# Designing a minibinder against a phage tail collar domain

A cysteine sits just past the end of a largely nonpolar strand in the target, the Phage Tail Collar domain protein from Azospirillum lipoferum. The starting design, an 81-residue minibinder, is modelled with its own strand paired along this one and its helices against neighboring loops.

Target sequence: MMEYLISDIILLACSYVPESFLPCDGSIVPIAQYQALYSLIGTQYGGDGRTTFGLPNLKGKEPLPTLHYVICYNGYYPPRPA

Starting binder: SSEEKILEVLEDIAKFFKKKGEPFVVFRISAKEIKDDPDGIIELAKKNLKKNMKEKMKEKEEEYKDDEEFLKLYKKLFNLD

The two are predicted to dock like this:
């Protein structure tokens, strides 16, 4: 399996959301569960920044309706510029 | 159109991997690339769809080298010039 960085977005042909990924559907999700992802994307996609943050909303941006965008929440942590 | 042919092949590839019960990655956008302009990066990935599909199918080639349906899809994709 390829190694993914946390916050990588991939376009999938899959009938389910694989382990380590969340759908890019604009959901508001808990920081406590997805702390590493939150540290990388913050609240630029919504949420209150205290207990919740938002995921990107890429629904309707797929080239086919059978494909889905998902975002990695568990993988390698990318190096950040200081 | 050539875009319609690319999407037909992508649909066939998607169906193949769905029957196998295996996710298939069409393309990937790294976190660094989307930070400043996520919509622009996604549109660029869509424009390079055929190239990205070829890359991802090559990654699966060794695993599926003896699967005749895979090989037909592989050949069909690489003949879309």
């Amino acid at each position: 399996m390829m190694e993914y960085l946390i916050s990588d977005i991939i376009l999938l042909a899959c009938s389910y959301v694989p382990e380590s990924f969340l759908p890019c559907d604009g959901s508001i999700v808990p920081i406590a569960q997805y702390q590493a992802l939150y540290s990388l994307i913050g609240t630029q996609y919504g949420g209150d920044g205290r207990t919740t943050f938002g995921l990107p909303n890429l629904k309707g941006k797929e080239p086919l309706p059978t494909l889905h965008y998902v975002i990695c929440y568990n993988g390698y942590y990318p190096p950040r510029p200081a | 159109s050539s875009e319609e042919k690319i999407l037909e092949v992508l649909e066939d590839i998607a169906k193949f991997f769905k029957k196998k019960g295996e996710p298939f990655v069409v393309f990937r956008i790294s976190a660094k690339e989307i930070k400043d302009d996520p919509d622009g990066i996604i549109e660029l990935a869509k424009k390079n769809l055929k190239k990205n599909m070829k890359e991802k199918m090559k990654e699966k080639e060794e695993e599926y080298k003896d699967d005749e349906e895979f090989l037909k899809l592989y050949k069909k994709l690489f003949n879309l010039d």

All structures and binding effects here are computed, and only experiments could confirm them. Each variant makes one or more substitutions in the running best binder and is compared with it.

## P23R

What does arginine do in the loop before the binder's strand? P23R is computed to be unfavorable. Proline packs against the target's Cys14 and Tyr16, whereas arginine reaches only Pro18. A compact, nonpolar side chain may fit this surface better.

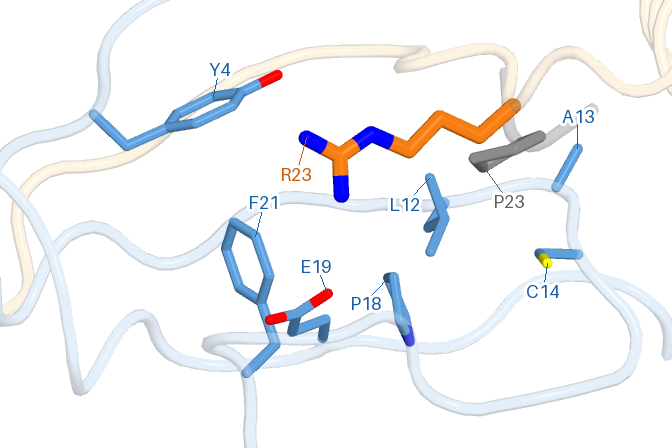
P23R near the target's Cys14 and Pro18, with the old side chain gray, the new one orange and target residues blue. Each close-up shows one of several predicted models, with close polar atoms joined by dashes; the text follows the consensus of the predictions, so the two can differ.

## V26L

How does a longer side chain fare on the binder's strand? V26L ranks lower. Leucine keeps the backbone hydrogen bond to the target's Leu11 and the contact with Leu67, but loses valine's packing against Leu11. Valine's shorter, branched shape probably suits this spot.

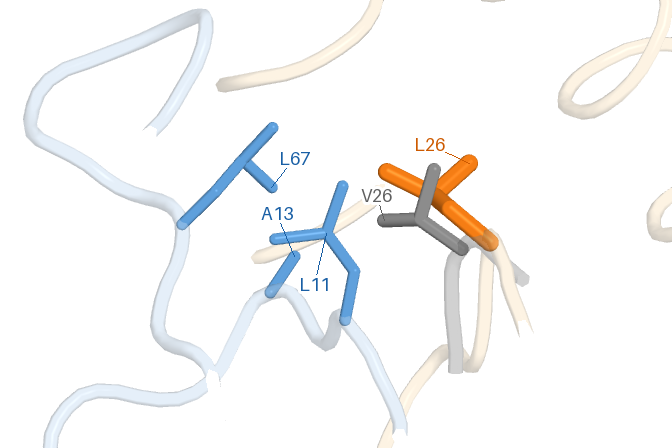
V26L beside the target's Leu11, Ala13 and Leu67.

## L10K/K46F

What if the first helix gains a charge and the third loses one? L10K/K46F is predicted to destabilize the complex greatly, leaving no reliable binding pose. Originally, binder Leu10 packs on the target's Leu64 and Leu67, while binder Lys46 touches Glu62 and hydrogen-bonds to Lys61's backbone. Either substitution could be responsible.

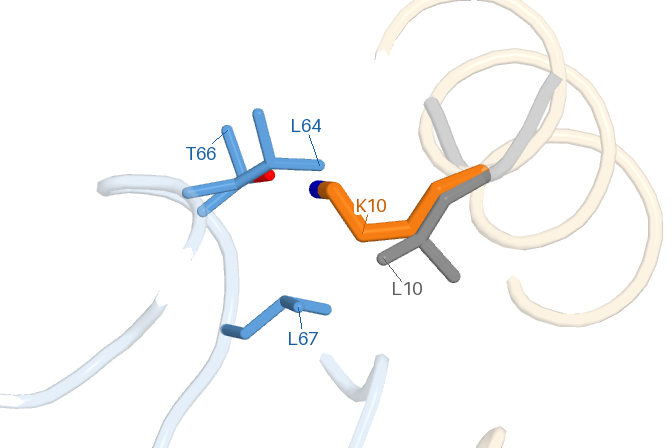
L10K, laid onto the earlier design's pose, near the target's Leu64, Thr66 and Leu67.

## K56I

Does a peripheral lysine in the third helix matter? K56I ranks far lower. Lysine only grazes the target's Met2, and isoleucine makes no lasting contact. Several distant contacts shift, but these do not explain so large an effect.

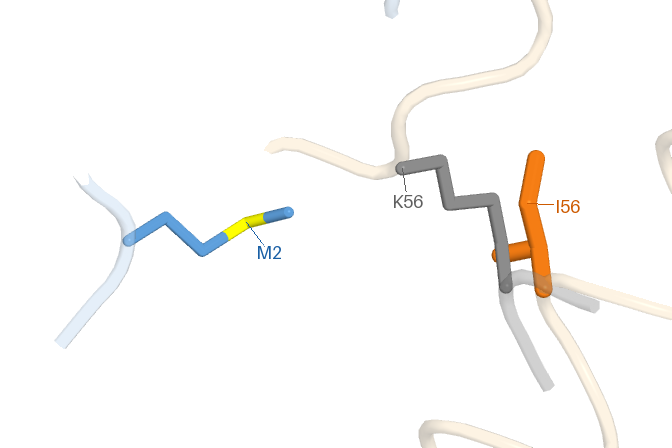
K56I near the target's Met2.

## L10Q/K56R

How do glutamine and arginine fare at these helix positions? L10Q/K56R is computed to be strongly unfavorable, and the binder cannot be placed with confidence. Arginine preserves the charge near the target's Met2, so suspicion falls on the polar glutamine facing Leu64 and Leu67, though neither substitution is isolated.

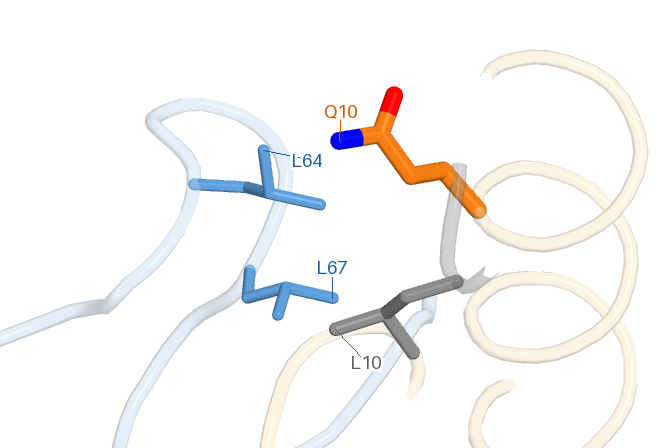
L10Q, laid onto the earlier design's pose, near the target's Leu64 and Leu67.

## L49G

What happens when the third helix loses a side chain? L49G ranks far lower, with no dependable pose. Binder Leu49 only brushes the target's Pro63 here, too little contact to explain the result. Glycine may weaken the helix or leave a cavity in the binder.

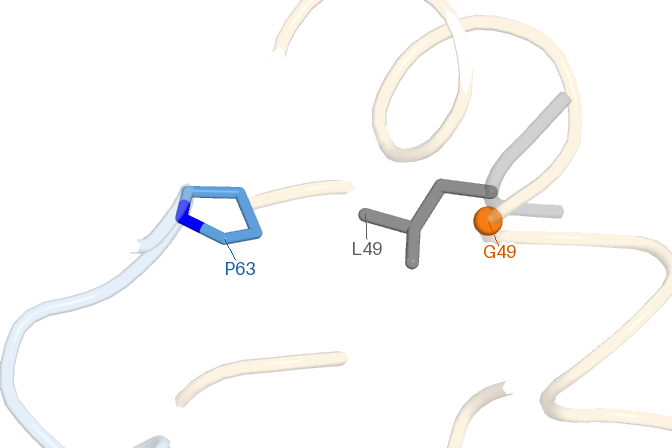
L49G near the target's Pro63.

## K18V/V25E

What comes of removing a lysine from the first helix and adding an acid to the strand? K18V/V25E is predicted to stabilize the complex and becomes the running best. Binder Val18 gives up lysine's hydrogen bond to the target's Thr66 backbone but packs on Ala13 as well as Cys14. Binder Glu25 keeps valine's contact with the target's Ile10 and trades Leu12 for packing and a hydrogen bond with Tyr4. Both could contribute.

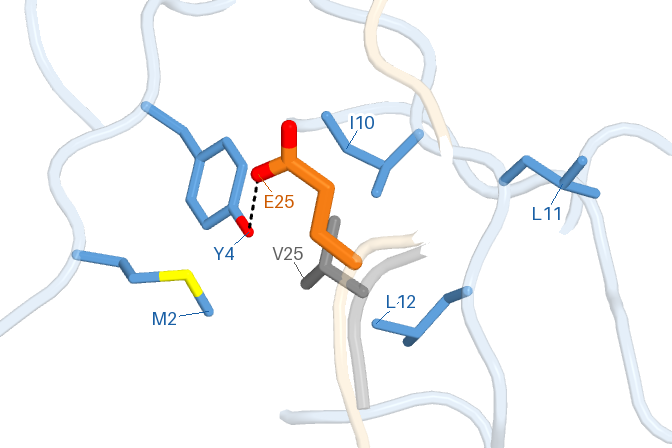
V25E beside the target's Tyr4, Ile10 and Leu12.

## A31F

Is there room for a ring in the second helix? A31F ranks about the same and is not kept. Alanine touches the target's Ser7 and Ile9, and its backbone hydrogen-bonds to Tyr45. Phenylalanine packs on Ser7, Ile41 and Tyr45 instead, apparently an even exchange.

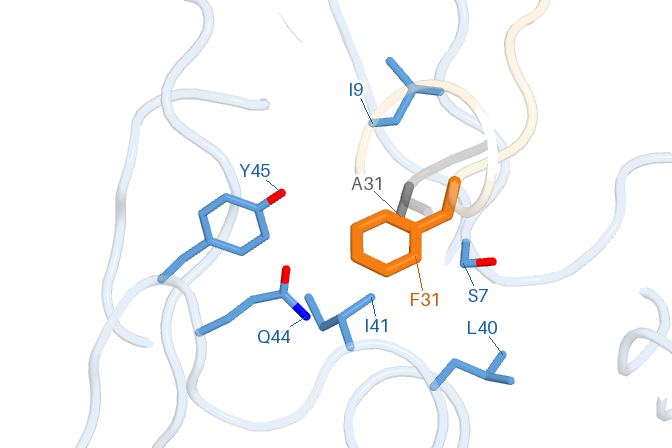
A31F among the target's Ser7, Ile9, Ile41 and Tyr45.

## E25V/K35E

What if the strand's valine returns while a second-helix charge is reversed? E25V/K35E is computed to be unfavorable. Valine regains the target's Leu12 but loses Tyr4, and binder Glu35 only skims the target's Gln44, where lysine packs. This fits a useful role for the Tyr4 hydrogen bond without proving it.

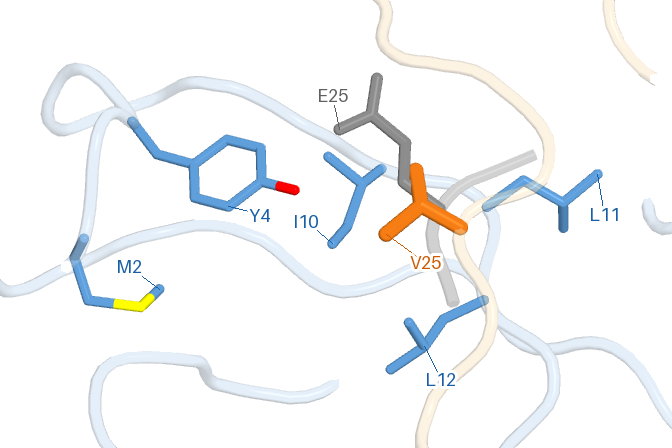
E25V beside the target's Tyr4, Ile10 and Leu12.

## F24L/I34F

What follows when the strand loses a ring and the second helix gains one? F24L/I34F ranks higher and is carried forward. Binder residue 24 keeps its backbone hydrogen bond to the target's Ala13. Binder Phe34 retains isoleucine's contacts with the target's Ile9 and Leu58 and adds Tyr45. Fuller coverage of this nonpolar patch may help, although Leu24 could also contribute.

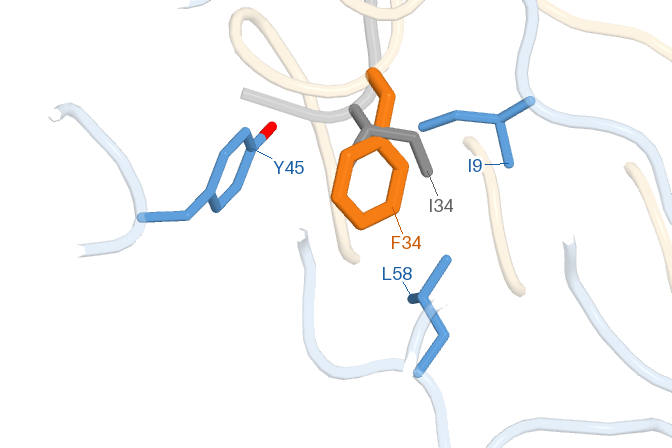
I34F among the target's Ile9, Tyr45 and Leu58.

## P23V

Can valine stand in for the loop proline? P23V is computed to be neutral, so proline stays. Proline now touches the target's Tyr16 and Pro18, and valine adds Leu12 and Cys14. The loop seems to accept either small nonpolar residue, with no predicted reward for the extra contacts.

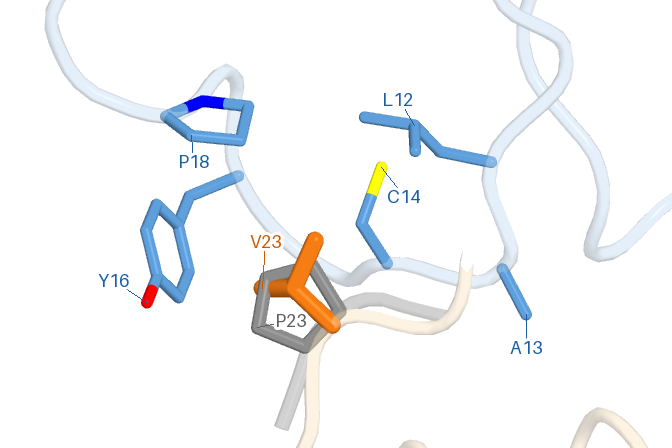
P23V near the target's Leu12, Cys14, Tyr16 and Pro18.

## L24K/L49Q

How does the binder respond to two polar replacements for leucine? L24K/L49Q is predicted to destabilize the complex severely. Binder Lys24 preserves the backbone bond to the target's Ala13. Binder Leu49, however, now packs on the target's Pro63, Leu64 and Leu67, and glutamine merely grazes the first two. Lost nonpolar packing is a plausible cause, though lysine may also disturb the binder's fold.

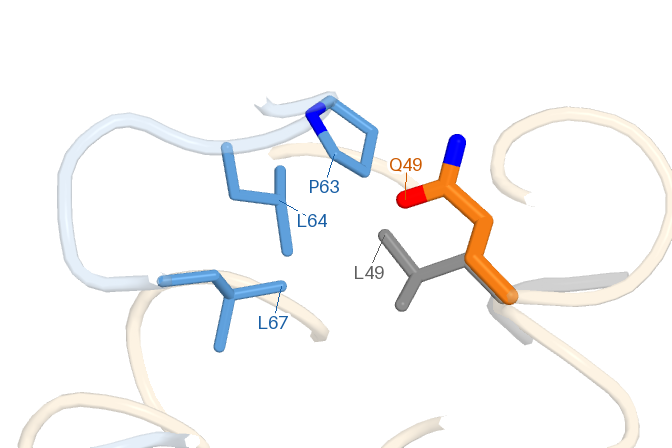
L49Q facing the target's Pro63, Leu64 and Leu67.

## I29V

What does trimming one methyl group from the strand do? I29V is computed to be favorable and becomes the running best. Both residues pack on the target's Ile9 and share a backbone hydrogen bond with it. Elsewhere, binder Val18 picks up the target's Ser15, but the contacts offer no clear explanation.

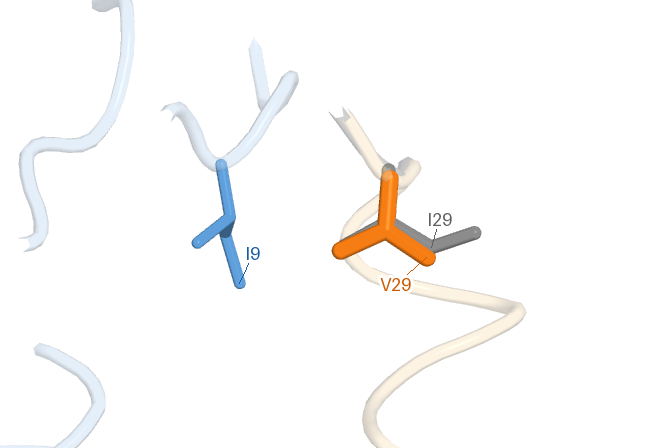
I29V beside the target's Ile9.

## L10V/K35T

How do shorter side chains fare in the first two helices? L10V/K35T ranks level with the running best and is set aside. Valine packs on the target's Leu64, which binder Leu10 now only brushes. Threonine keeps lysine's contact with the target's Gln44 and hydrogen-bonds to Gln44 and Tyr45. Small losses elsewhere, including binder Leu49's contact with the target's Leu67, may offset these gains.

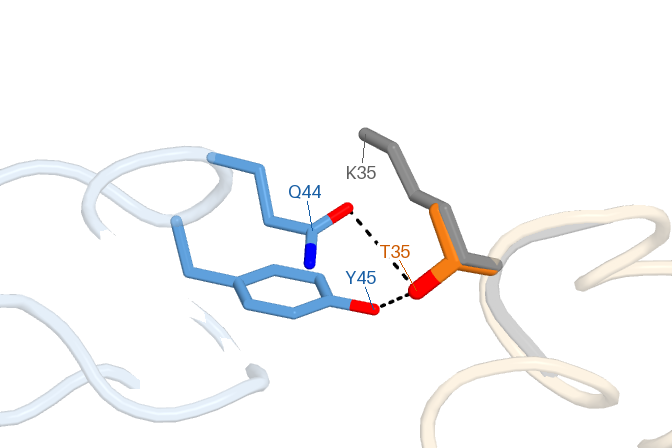
K35T beside the target's Gln44 and Tyr45.

## E11D/F34L

What about a shorter acid together with leucine in place of a ring? E11D/F34L is predicted to leave stability about unchanged and is not adopted. In the first helix, aspartate preserves glutamate's hydrogen bonds to the target's Thr66 backbone and side chain. Binder Leu34 still packs on the target's Ile9 and Leu58, swapping Tyr45 for Pro56. Both positions keep their basic chemistry, which probably explains the tolerance.

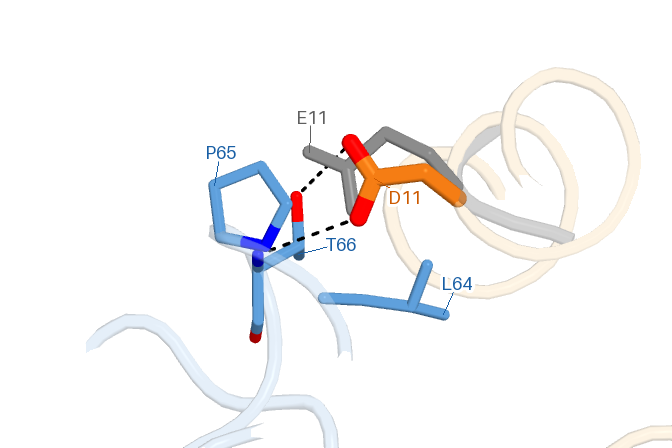
E11D near the target's Leu64, Pro65 and Thr66.

## E11T/F27D

What if the first helix loses that acid and the strand gains one? E11T/F27D ranks lower. Threonine loses glutamate's hydrogen bonds to the target's Thr66 and hardly reaches the loop. Binder Asp27 keeps phenylalanine's backbone bond and contact with the target's Leu11, but sets a charge against that nonpolar side chain. Either could be costly.

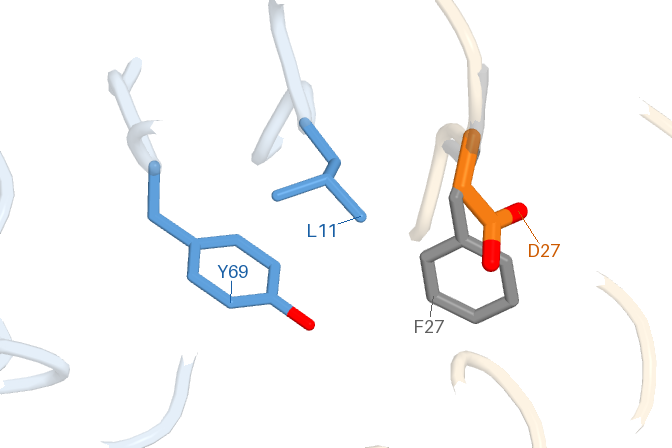
F27D near the target's Leu11 and Tyr69.

## E25K/L49F

How does a charge reversal on the strand combine with a ring in the third helix? E25K/L49F is computed to be highly unfavorable. Lysine packs on the target's Tyr4, Ile10 and Leu12 but lacks glutamate's hydrogen bond, and binder Arg28 loses the target's Glu3 and Tyr4. Phenylalanine keeps leucine's contacts with the target's Pro63 and Leu64 but misses Leu67. The two effects cannot be separated.

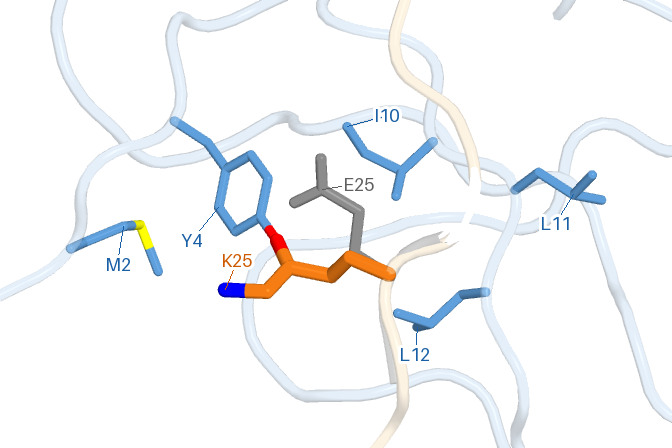
E25K beside the target's Tyr4, Ile10 and Leu12.

## L10W/F34Q

What do tryptophan in the first helix and glutamine in the second bring? L10W/F34Q ranks far lower. Tryptophan, like leucine, only grazes the target's Leu64. Glutamine gives up phenylalanine's packing on the target's Ile9 and Leu58 and scarcely touches Tyr45. Uncovering that patch probably hurts, and the bulky tryptophan may also crowd the binder.

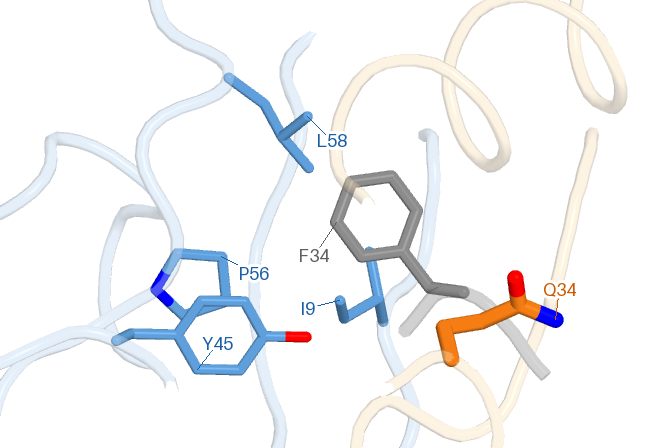
F34Q near the target's Ile9, Tyr45, Pro56 and Leu58.

## The resulting design

The best design overall carries K18V/F24L/V25E/I29V/I34F. It ranks far higher than the start, and its interface is predicted with confidence.

Final binder: SSEEKILEVLEDIAKFFVKKGEPLEVFRVSAKEFKDDPDGIIELAKKNLKKNMKEKMKEKEEEYKDDEEFLKLYKKLFNLD

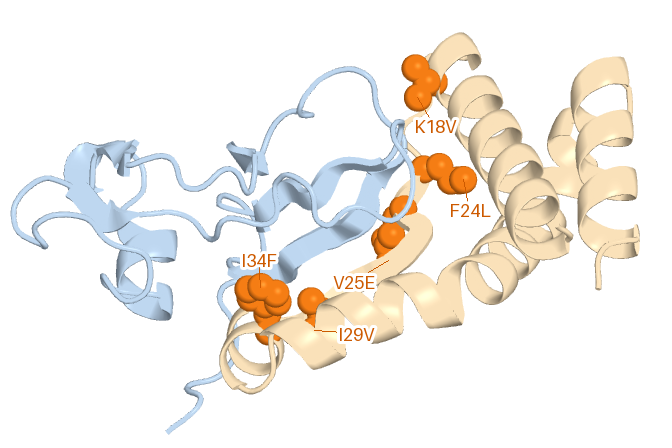
The final complex, with the target pale blue, the binder pale orange and side chains that differ from the start as orange spheres.

## What this target wants from a binder

The predictions favor a binder strand, residues 24 to 29, paired through its backbone with the target's Ile9, Leu11 and Ala13. On the binder, valine is preferred over leucine at 26 and over isoleucine at 29, and a small nonpolar residue suits loop position 23.

Other preferences rest largely on paired substitutions and are less certain. The predictions favor binder Glu25 beside the target's Tyr4, an acid at binder position 11 to hydrogen-bond with Thr66, and binder Val18 against Ala13 and Cys14. They also favor phenylalanine or leucine at binder position 34 over the target's Ile9 and Leu58, leucine at 49 against Pro63, Leu64 and Leu67, and leucine or valine at 10.

The binder substitutions to avoid, by these predictions, are arginine at 23, glycine at 49 and isoleucine at 56, and probably polar residues at 10, 27, 34 and 49. Extra contacts alone do not guarantee a better predicted complex.